# Refining a nanobody against a DUF1801 domain protein, one design at a time

The target is a DUF1801 domain-containing protein from a Chloroflexota bacterium, and the binder is a nanobody of 118 residues.

Target sequence: MTLNQSIFDDWLSDQPPESHQLLRDIRATIIASGHNFTEGIKWGSPCYWLPEISRRTITWIQPHNDYIRLGFFNGTTMPDPQNLLEGTGKKLRHIKVHQLTNPTDSQTLTNYVQASTNLAIADPDSLSG
Starting nanobody: QVQLVEYGGGSVQAGGYLRLSCVASGSISSVILYGWYRQAPGKERELVASIAKSGFIYYADSVKGRFTISRDNAKNTVYLQMNSLKPEDTAVYYCAAFTLGKEFITYWGQGTQVTVSS

The two are predicted to dock like this:
Amino acid sequence: MTLNQSIFDDWLSDQPPESHQLLRDIRATIIASGHNFTEGIKWGSPCYWLPEISRRTITWIQPHNDYIRLGFFNGTTMPDPQNLLEGTGKKLRHIKVHQLTNPTDSQTLTNYVQASTNLAIADPDSLSG
Amino acid sequence: QVQLVEYGGGSVQAGGYLRLSCVASGSISSVILYGWYRQAPGKERELVASIAKSGFIYYADSVKGRFTISRDNAKNTVYLQMNSLKPEDTAVYYCAAFTLGKEFITYWGQGTQVTVSS
């Protein structure tokens, strides 16, 4: 499955220019997970899923005023070894991302994407419906 | 700790077949998902196929219908049968085991080269 660059670029053009590089960098952490996600806009934000596993979103990029949320639709059941997951939803959790200038931070996000995705593959019902 | 060793790589002509094996040892009761990944030169590592402890199976679109993942629980071995091989399948193939405990850890094998010549 190939990410749709045109859909992301169109969505990005509507975002504040100062956020563009961080949004691209977060997207790159999702791509680096090695999973062939379908990319699409849901609820006004880029969402990522594996249609052969489930129609349910696995992870998404949600902009906020002074940070960006990397969200996980099975966040309450995935492990959180670095205590980065926040939120109060039934299944949805997120990491607040202010910057990705440190390569260790980028790898950490990729590891979380991998964990959420592997959990979704092993147990699709872990995802919020 | 999980150790993974891949076997079965090699060179074949387009249209050929290969069967990869991944033998798992160590603390394997904690593994919930095994996967085969591949990495071609200059490209990112990509998931090819995976099989959950539950038996649920996933394939990447690029290999669907040509590759089959399977598992032999008695031998702690995961297989990848690769049929109708194409030059685009040329890559180092890695076995991976994913564990979910207090930490999420992916264990990787050292990889086995698959080369498909036209």

The structures here are computed models, and every outcome is a predicted ranking of the interface, not a measured affinity. Numbering runs sequentially along each chain, not by an antibody scheme.

In the starting model, the nanobody covered a mostly greasy patch of the target. From CDR1, binder I32 lay against target A122, and L33 against N118 and I121. From CDR2, A52 met A122, F56 met I53, and Y58 covered L50 and I53. From CDR3, F98 sat on A115 and N118, L100 on P79 and L119, and F104 on P79, P81, N111, Y112 and A115. Framework residue L47 shared a backbone-to-backbone hydrogen bond with G34. The charged feature was target E52, which formed a salt bridge with binder K64 but also lay near the like-charged D61.

Each design below was built on the working design, meaning the best one so far, and compared with it.

## 1. T106W

It was through T106W that the binder was modified, and its predicted affinity fell. The working design stayed as it was. T106, in CDR3, had made no lasting contact with the target, so the mutation exchanged a small polar side chain for a large aromatic one at an idle position. The model gave no dependable placement for W106, so the contacts do not explain the drop.

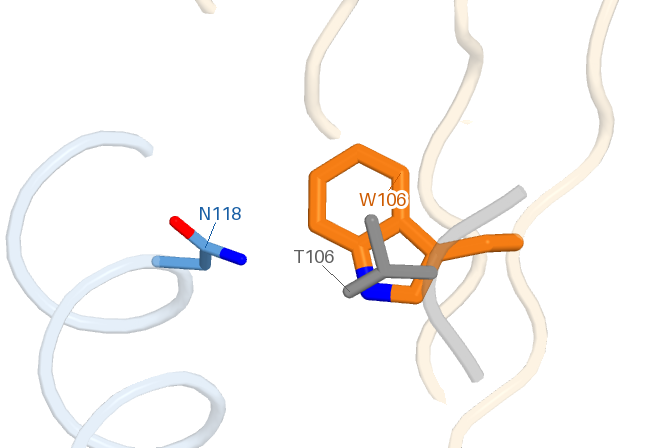
Close-up of T106W, with the old side chain in gray, the new one in orange and target residue N118 in blue. Throughout, dashed lines are the polar contacts of just the one model drawn; the description keeps to bonds found in a majority of the models.

## 2. F98M+K102A

Note on F98M+K102A: predicted binding went down, and neither mutation was kept. Both positions are in CDR3. F98 had rested on target A115 and N118, while K102 had only grazed P79 and P81. The variant's own contacts could not be modelled reliably. Losing the broad aromatic ring at 98 may have mattered, but the pair was never separated.

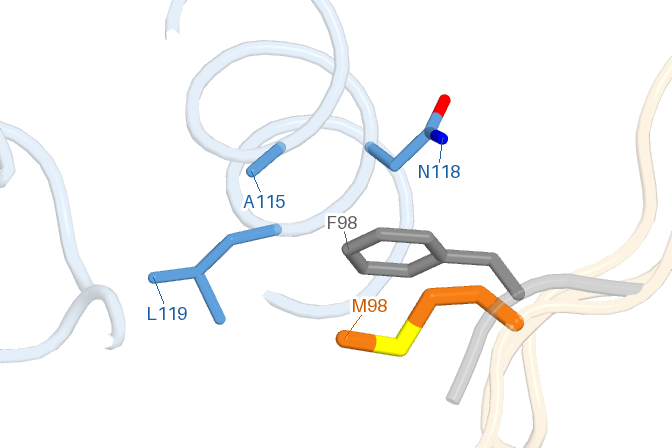
Close-up of F98M, laid onto the earlier design's pose, with target residues A115, N118 and L119.

## 3. F56K+L100G

Carrying F56K+L100G, the complex with the target was predicted to be less stable than the working design, which was retained. In CDR2, F56 had covered target I53; in CDR3, L100 had filled the space against P79 and L119. No trustworthy pose emerged for either replacement. Glycine has no side chain with which to replace leucine's greasy contact, a plausible contributor, though the share due to lysine at 56 is unknown.

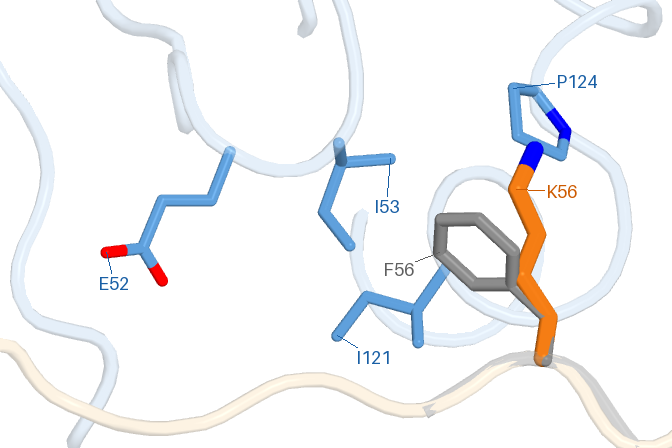
Close-up of F56K, laid onto the earlier design's pose, with target residues E52, I53, I121 and P124.

## 4. L33Y+Y58L

The predicted binding outlook for L33Y+Y58L was negative, and the working design did not change. L33, in CDR1, had sat against target N118 and I121, and Y58, in CDR2, against L50 and I53. The new contacts could not be resolved with confidence. Leucine is smaller than tyrosine and may have covered less of the surface around L50 and I53, but the effect of tyrosine at 33 cannot be told apart from it.

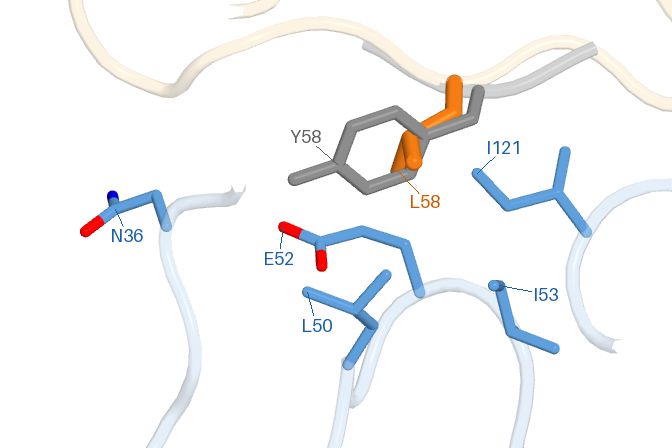
Close-up of Y58L, with target residues N36, L50, E52, I53 and I121.

## 5. G101I

It was through G101I that the binder was next modified, and its predicted affinity fell. The glycine stayed in the working design. G101, in CDR3, had made only slight contact with target P79, and the model did not settle on a position for I101. The likeliest reason is size: a bulky side chain was introduced where there had been none.

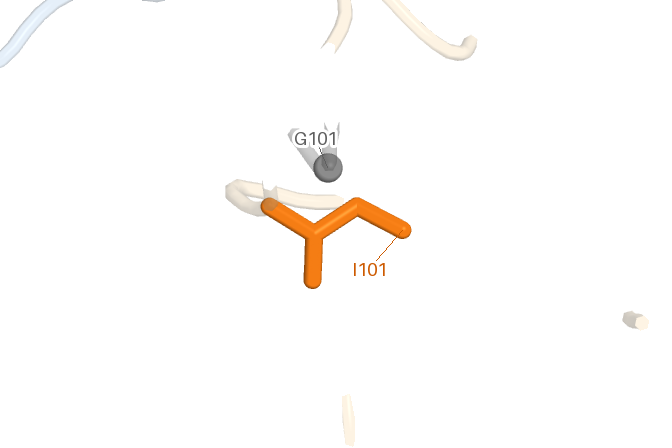
Close-up of G101I, where no target residue lies close enough to be drawn.

## 6. S50P+F56R+K102R+T106W

Note on S50P+F56R+K102R+T106W: predicted binding went up by a large margin, and all four mutations entered the working design. In CDR2, S50 had scarcely met target I121, whereas P50 rested against it. F56 had covered I53; R56 covered both I53 and P124, and its side chain made hydrogen bonds to the backbone of I121 and A122. In CDR3, R102 touched P79 and P81 as lightly as K102 had, while W106 now lay against N118.

Elsewhere, Y58 gained a hydrogen bond to H35 and contact with I121. The L47 backbone bond to G34 was lost, as was K64's packing against E52, and D61 no longer sat close to E52. Arginine's ability to combine greasy contact with hydrogen bonding probably helped, but the four mutations arrived together and none can be credited alone.

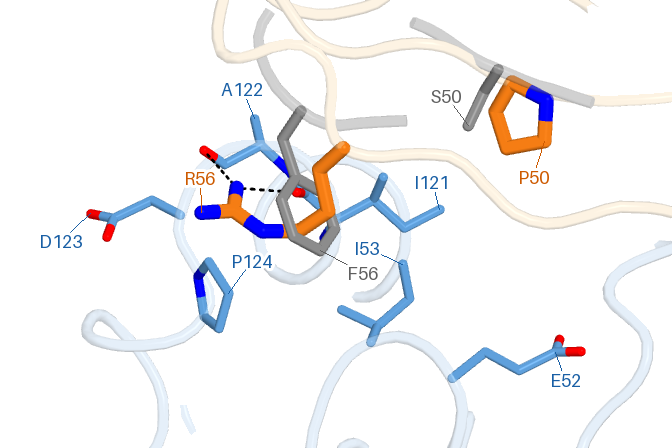
Close-up of S50P and F56R, with target residues E52, I53, I121, A122, D123 and P124.

## 7. L33M

Carrying L33M, the complex was predicted to be less stable than the working design, so L33 remained. Both the original leucine and the new methionine, in CDR1, sat against target N118 and I121. The listed contacts were unchanged and do not explain the loss.

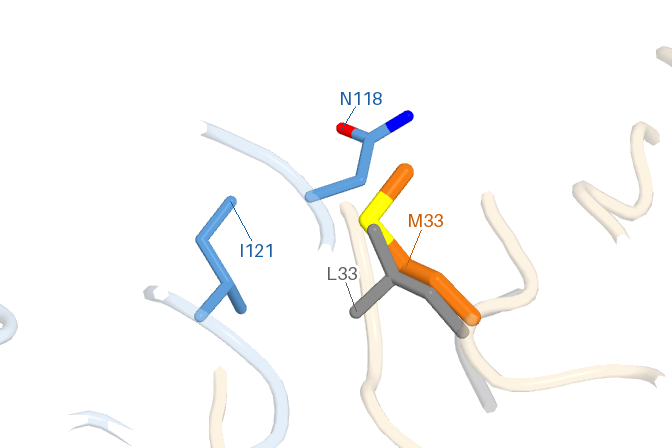
Close-up of L33M, with target residues N118 and I121.

## 8. I32V+Y58H

The predicted binding outlook for I32V+Y58H was strongly negative, and the working design was left alone. I32, in CDR1, had lain against target A122. Y58, in CDR2, had bonded to H35 and covered L50, E52, I53 and I121. Neither replacement could be placed with confidence. Both new side chains are smaller than the old ones, which may have reduced coverage of this largely greasy surface, but the two effects cannot be divided.

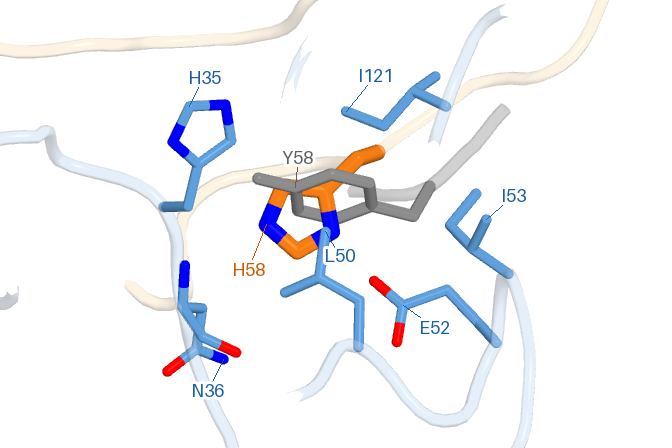
Close-up of Y58H, with target residues H35, N36, L50, E52, I53 and I121.

## 9. G101L+W106N

It was through G101L+W106N that the binder was modified, and its predicted affinity fell. Neither change was adopted. In CDR3, L101 touched target P79 only slightly, just as G101 had. W106 had rested firmly against N118, but N106 merely skimmed it. Asparagine's much smaller side chain probably gave up useful contact, though the added bulk at 101 may also have contributed.

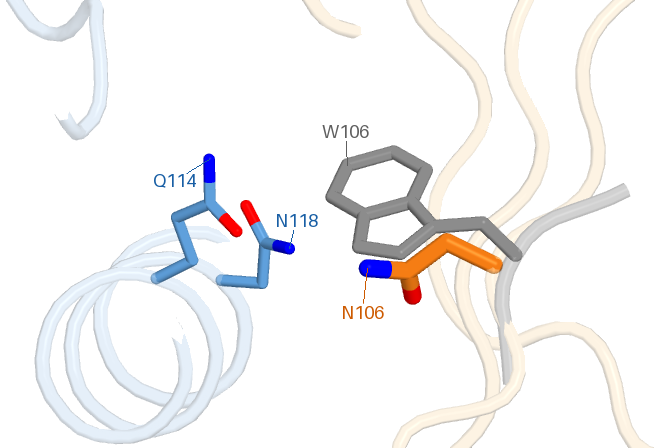
Close-up of W106N, with target residues Q114 and N118.

## 10. R56F+R102K

Note on R56F+R102K: predicted binding went down sharply, and both arginines were kept. In CDR2, R56 had covered target I53 and P124 and bonded to the backbone of I121 and A122. F56 kept only faint contact with I53 and I121. In CDR3, K102 grazed P79 and P81 exactly as R102 had. Phenylalanine's side chain cannot form the hydrogen bonds that arginine's did, a likely part of the loss, although the mutations were not tested separately.

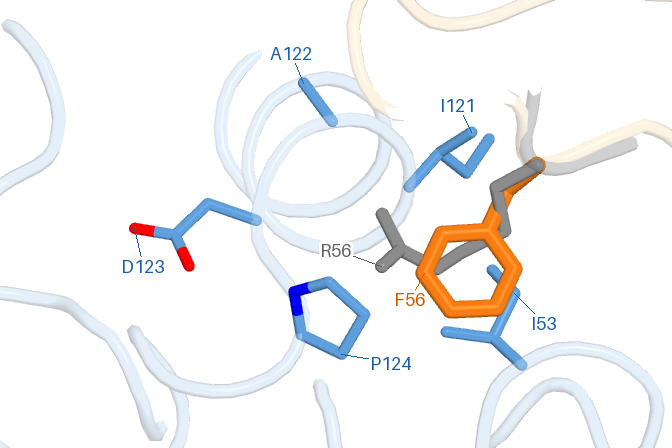
Close-up of R56F, with target residues I53, I121, A122, D123 and P124.

## 11. I32L

Carrying I32L, the complex was predicted to be less stable than the working design, which kept its isoleucine. In CDR1, I32 had sat snugly against target A122, while L32 made only glancing contact. The two side chains are equally greasy and contain the same number of atoms, so the difference probably lies in their shape.

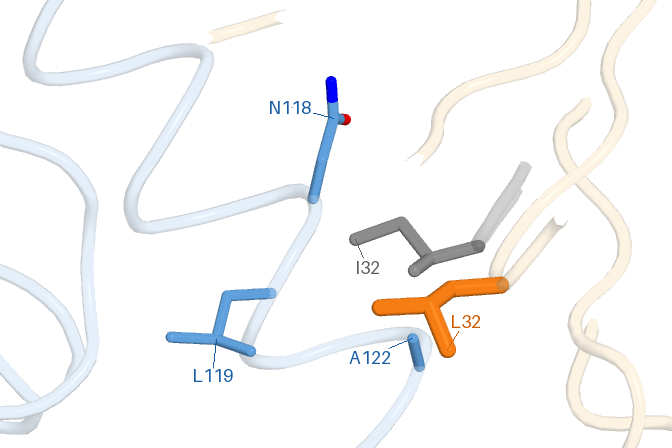
Close-up of I32L, with target residues N118, L119 and A122.

## 12. L33D

The predicted binding outlook for L33D was strongly negative, and the working design stayed put. L33, in CDR1, had rested against target N118 and I121, and no reliable pose was found for D33. A negative charge is a poor replacement for a greasy side chain facing an isoleucine, which probably accounts for much of the drop.

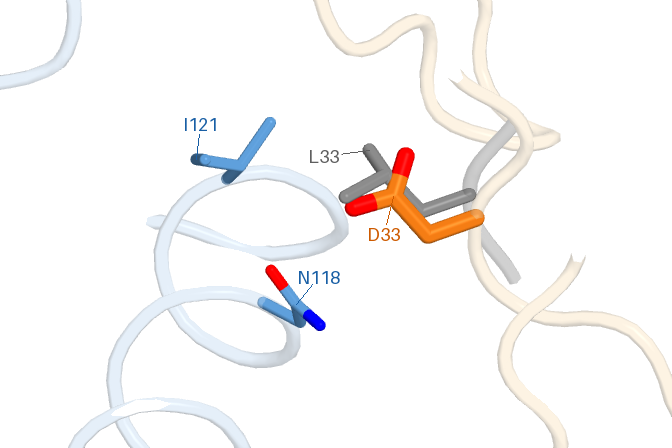
Close-up of L33D, with target residues N118 and I121.

## 13. I28T+T99S

It was through I28T+T99S that the binder was modified, and its predicted affinity rose. Both mutations joined the working design. Neither position, 28 in CDR1 or 99 in CDR3, had a lasting target contact before or after. The modelled changes lay elsewhere: I32 now also met target N118, and W106 gained a hydrogen bond to Q114. Any benefit was therefore probably indirect, and the pair cannot be split.

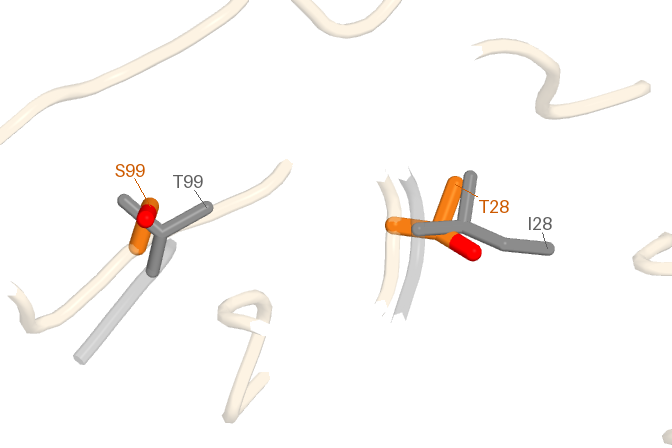
Close-up of I28T and T99S, where no target residue lies close enough to be drawn.

## 14. L33N+S54M

Note on L33N+S54M: predicted binding went down sharply, and neither mutation was carried forward. In CDR1, L33 had covered target N118 and I121. N33 instead formed hydrogen bonds with N118, to both its backbone and its side chain, but no longer covered I121. In CDR2, M54 met A122 as faintly as S54 had. The new polar contacts apparently did not repay the lost greasy one, though methionine's part remains open.

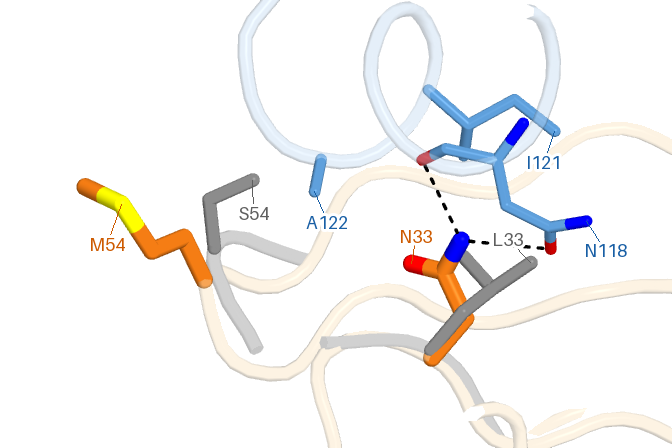
Close-up of L33N and S54M, with target residues N118, I121 and A122.

## 15. I32L+F104I

Carrying I32L+F104I, the complex was predicted to be far less stable than the working design, which was unchanged. In CDR1, I32 had met target N118 and A122; L32 only brushed A122. In CDR3, F104 had spanned P79, P81, N111, Y112 and A115, whereas I104 reached only P79, P81 and A115. The W106 hydrogen bond to Q114 also disappeared. Isoleucine is smaller than phenylalanine and probably could not cover the same area, but I32L may have added to the damage.

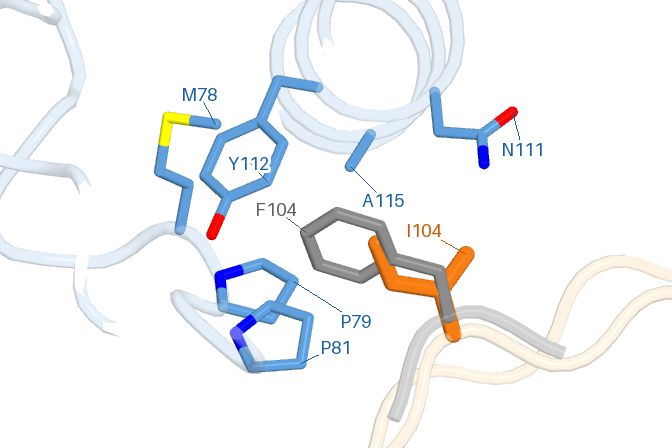
Close-up of F104I, with target residues M78, P79, P81, N111, Y112 and A115.

## 16. Y58I+L100I

The predicted binding outlook for Y58I+L100I was negative, and both original residues stayed. In CDR2, I58 still covered target E52, I53 and I121 but lost Y58's contact with L50 and its hydrogen bond to H35. In CDR3, I100 kept L100's contacts with P79 and L119. R56 gained a hydrogen bond to the backbone of I121, while W106 lost its bond to Q114. Isoleucine's side chain cannot hydrogen bond as tyrosine's can, a probable contributor, though L100I was not isolated.

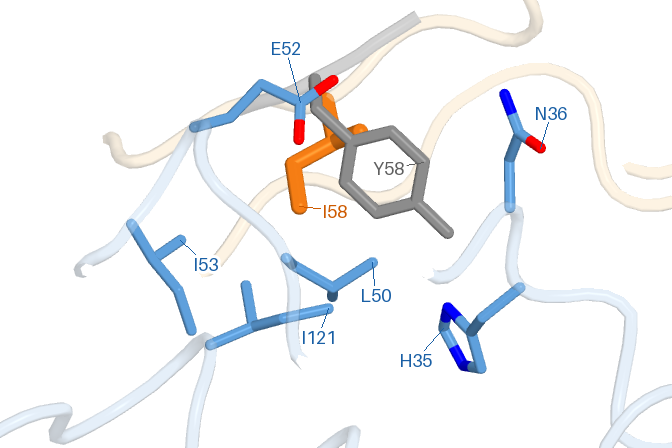
Close-up of Y58I, with target residues H35, N36, L50, E52, I53 and I121.

## 17. I57T

It was through I57T that the binder was modified, and its predicted affinity rose. Threonine was carried into the working design. Both I57 and T57, in CDR2, touched target I53 only slightly. Nearby, R56 gained a hydrogen bond to the backbone of I121, while Y58 lost contact with the I121 side chain. As a single mutation, I57T can be credited with the gain, but these mixed contact changes do not fully explain it.

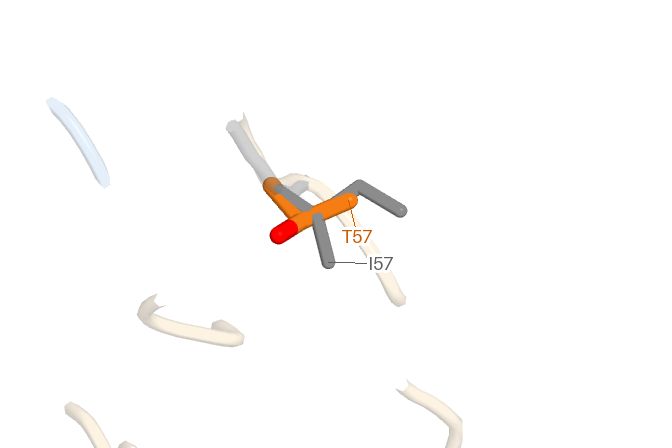
Close-up of I57T, where no target residue lies close enough to be drawn.

## 18. T28I+R56F+T57I+W106S

Note on T28I+R56F+T57I+W106S: predicted binding went down sharply, and none of the four was kept. In CDR2, F56 covered target I53 and I121 but lost R56's contact with P124 and its hydrogen bonds to the backbone of I121 and A122. I57 lost even the light touch on I53. In CDR3, S106 no longer reached Q114, which W106 had covered. In CDR1, residue 28 still made no lasting contact.

Y58 regained contact with I121 but lost its hydrogen bonds to H35 and the N36 backbone. I32 lost contact with N118, and D61 again lay near like-charged E52. E103 did gain contact with P81. The lost arginine bonds probably contributed, but the four mutations cannot be ranked.

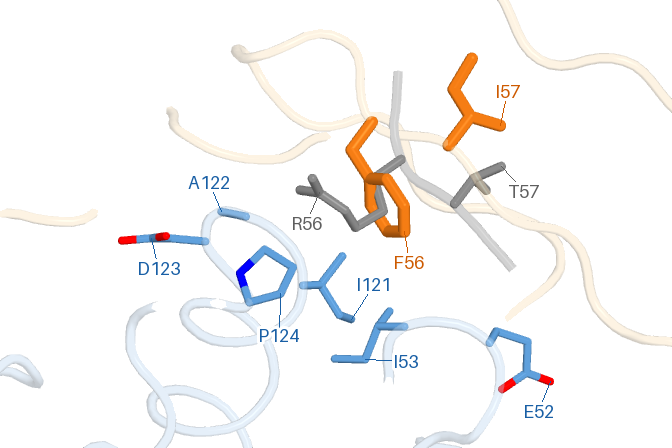
Close-up of R56F and T57I, with target residues E52, I53, I121, A122, D123 and P124.

## The final design

The overall best was the working design reached with I57T. It carried I28T, S50P, F56R, I57T, T99S, K102R and T106W, and was predicted to bind far better than the starting nanobody.

Final nanobody: QVQLVEYGGGSVQAGGYLRLSCVASGSTSSVILYGWYRQAPGKERELVAPIAKSGRTYYADSVKGRFTISRDNAKNTVYLQMNSLKPEDTAVYYCAAFSLGREFIWYWGQGTQVTVSS

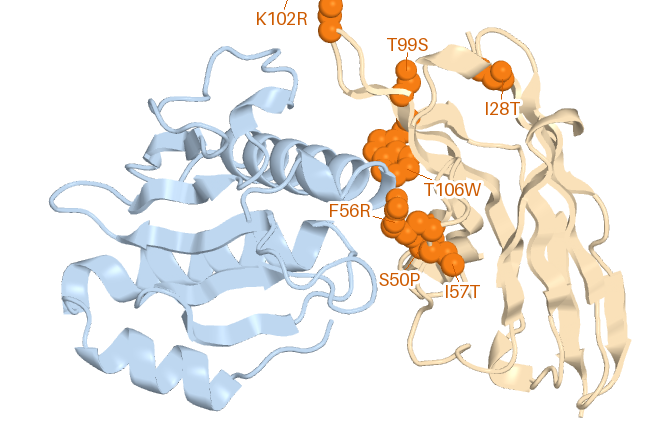
The whole final complex, with the target in pale blue, the binder in pale orange and the side chains that differ from the start as orange spheres.

## What this target wants from a binder

The predictions favor a greasy core with well-placed polar contacts around it. At binder position 33, leucine against target N118 and I121 was preferred: methionine and aspartate each ranked lower alone, and tyrosine and asparagine did so in pairs. Isoleucine suited position 32, where leucine alone was worse. In CDR3, the evidence leans toward keeping F98, L100 and F104, which cover A115, N118, P79, L119 and neighboring residues, but their replacements were tested only in combinations.

Position 58 appears to want tyrosine, which offers both broad contact and hydrogen bonding near H35; leucine, histidine and isoleucine all appeared in weaker pairs. At 56, arginine looks favorable because it covers I53 and P124 while bonding to the backbone of I121 and A122, though its effect was never isolated. Threonine at 57 has clearer support, having ranked better as a single mutation.

Tryptophan at 106 depended on context: it ranked worse alone in the starting design, yet belonged to the much stronger four-mutation set. P50, which rests on I121, came only with that set, and the I28T+T99S gain belongs to the pair. K64 was never varied, but its salt bridge with E52 is a sensible feature to preserve.

What the predictions advise against is charge at position 33, bulk at glycine 101, and trading broad side chains for smaller ones where they cover the target. They also caution that similar contacts do not guarantee a similar ranking, as L33M showed.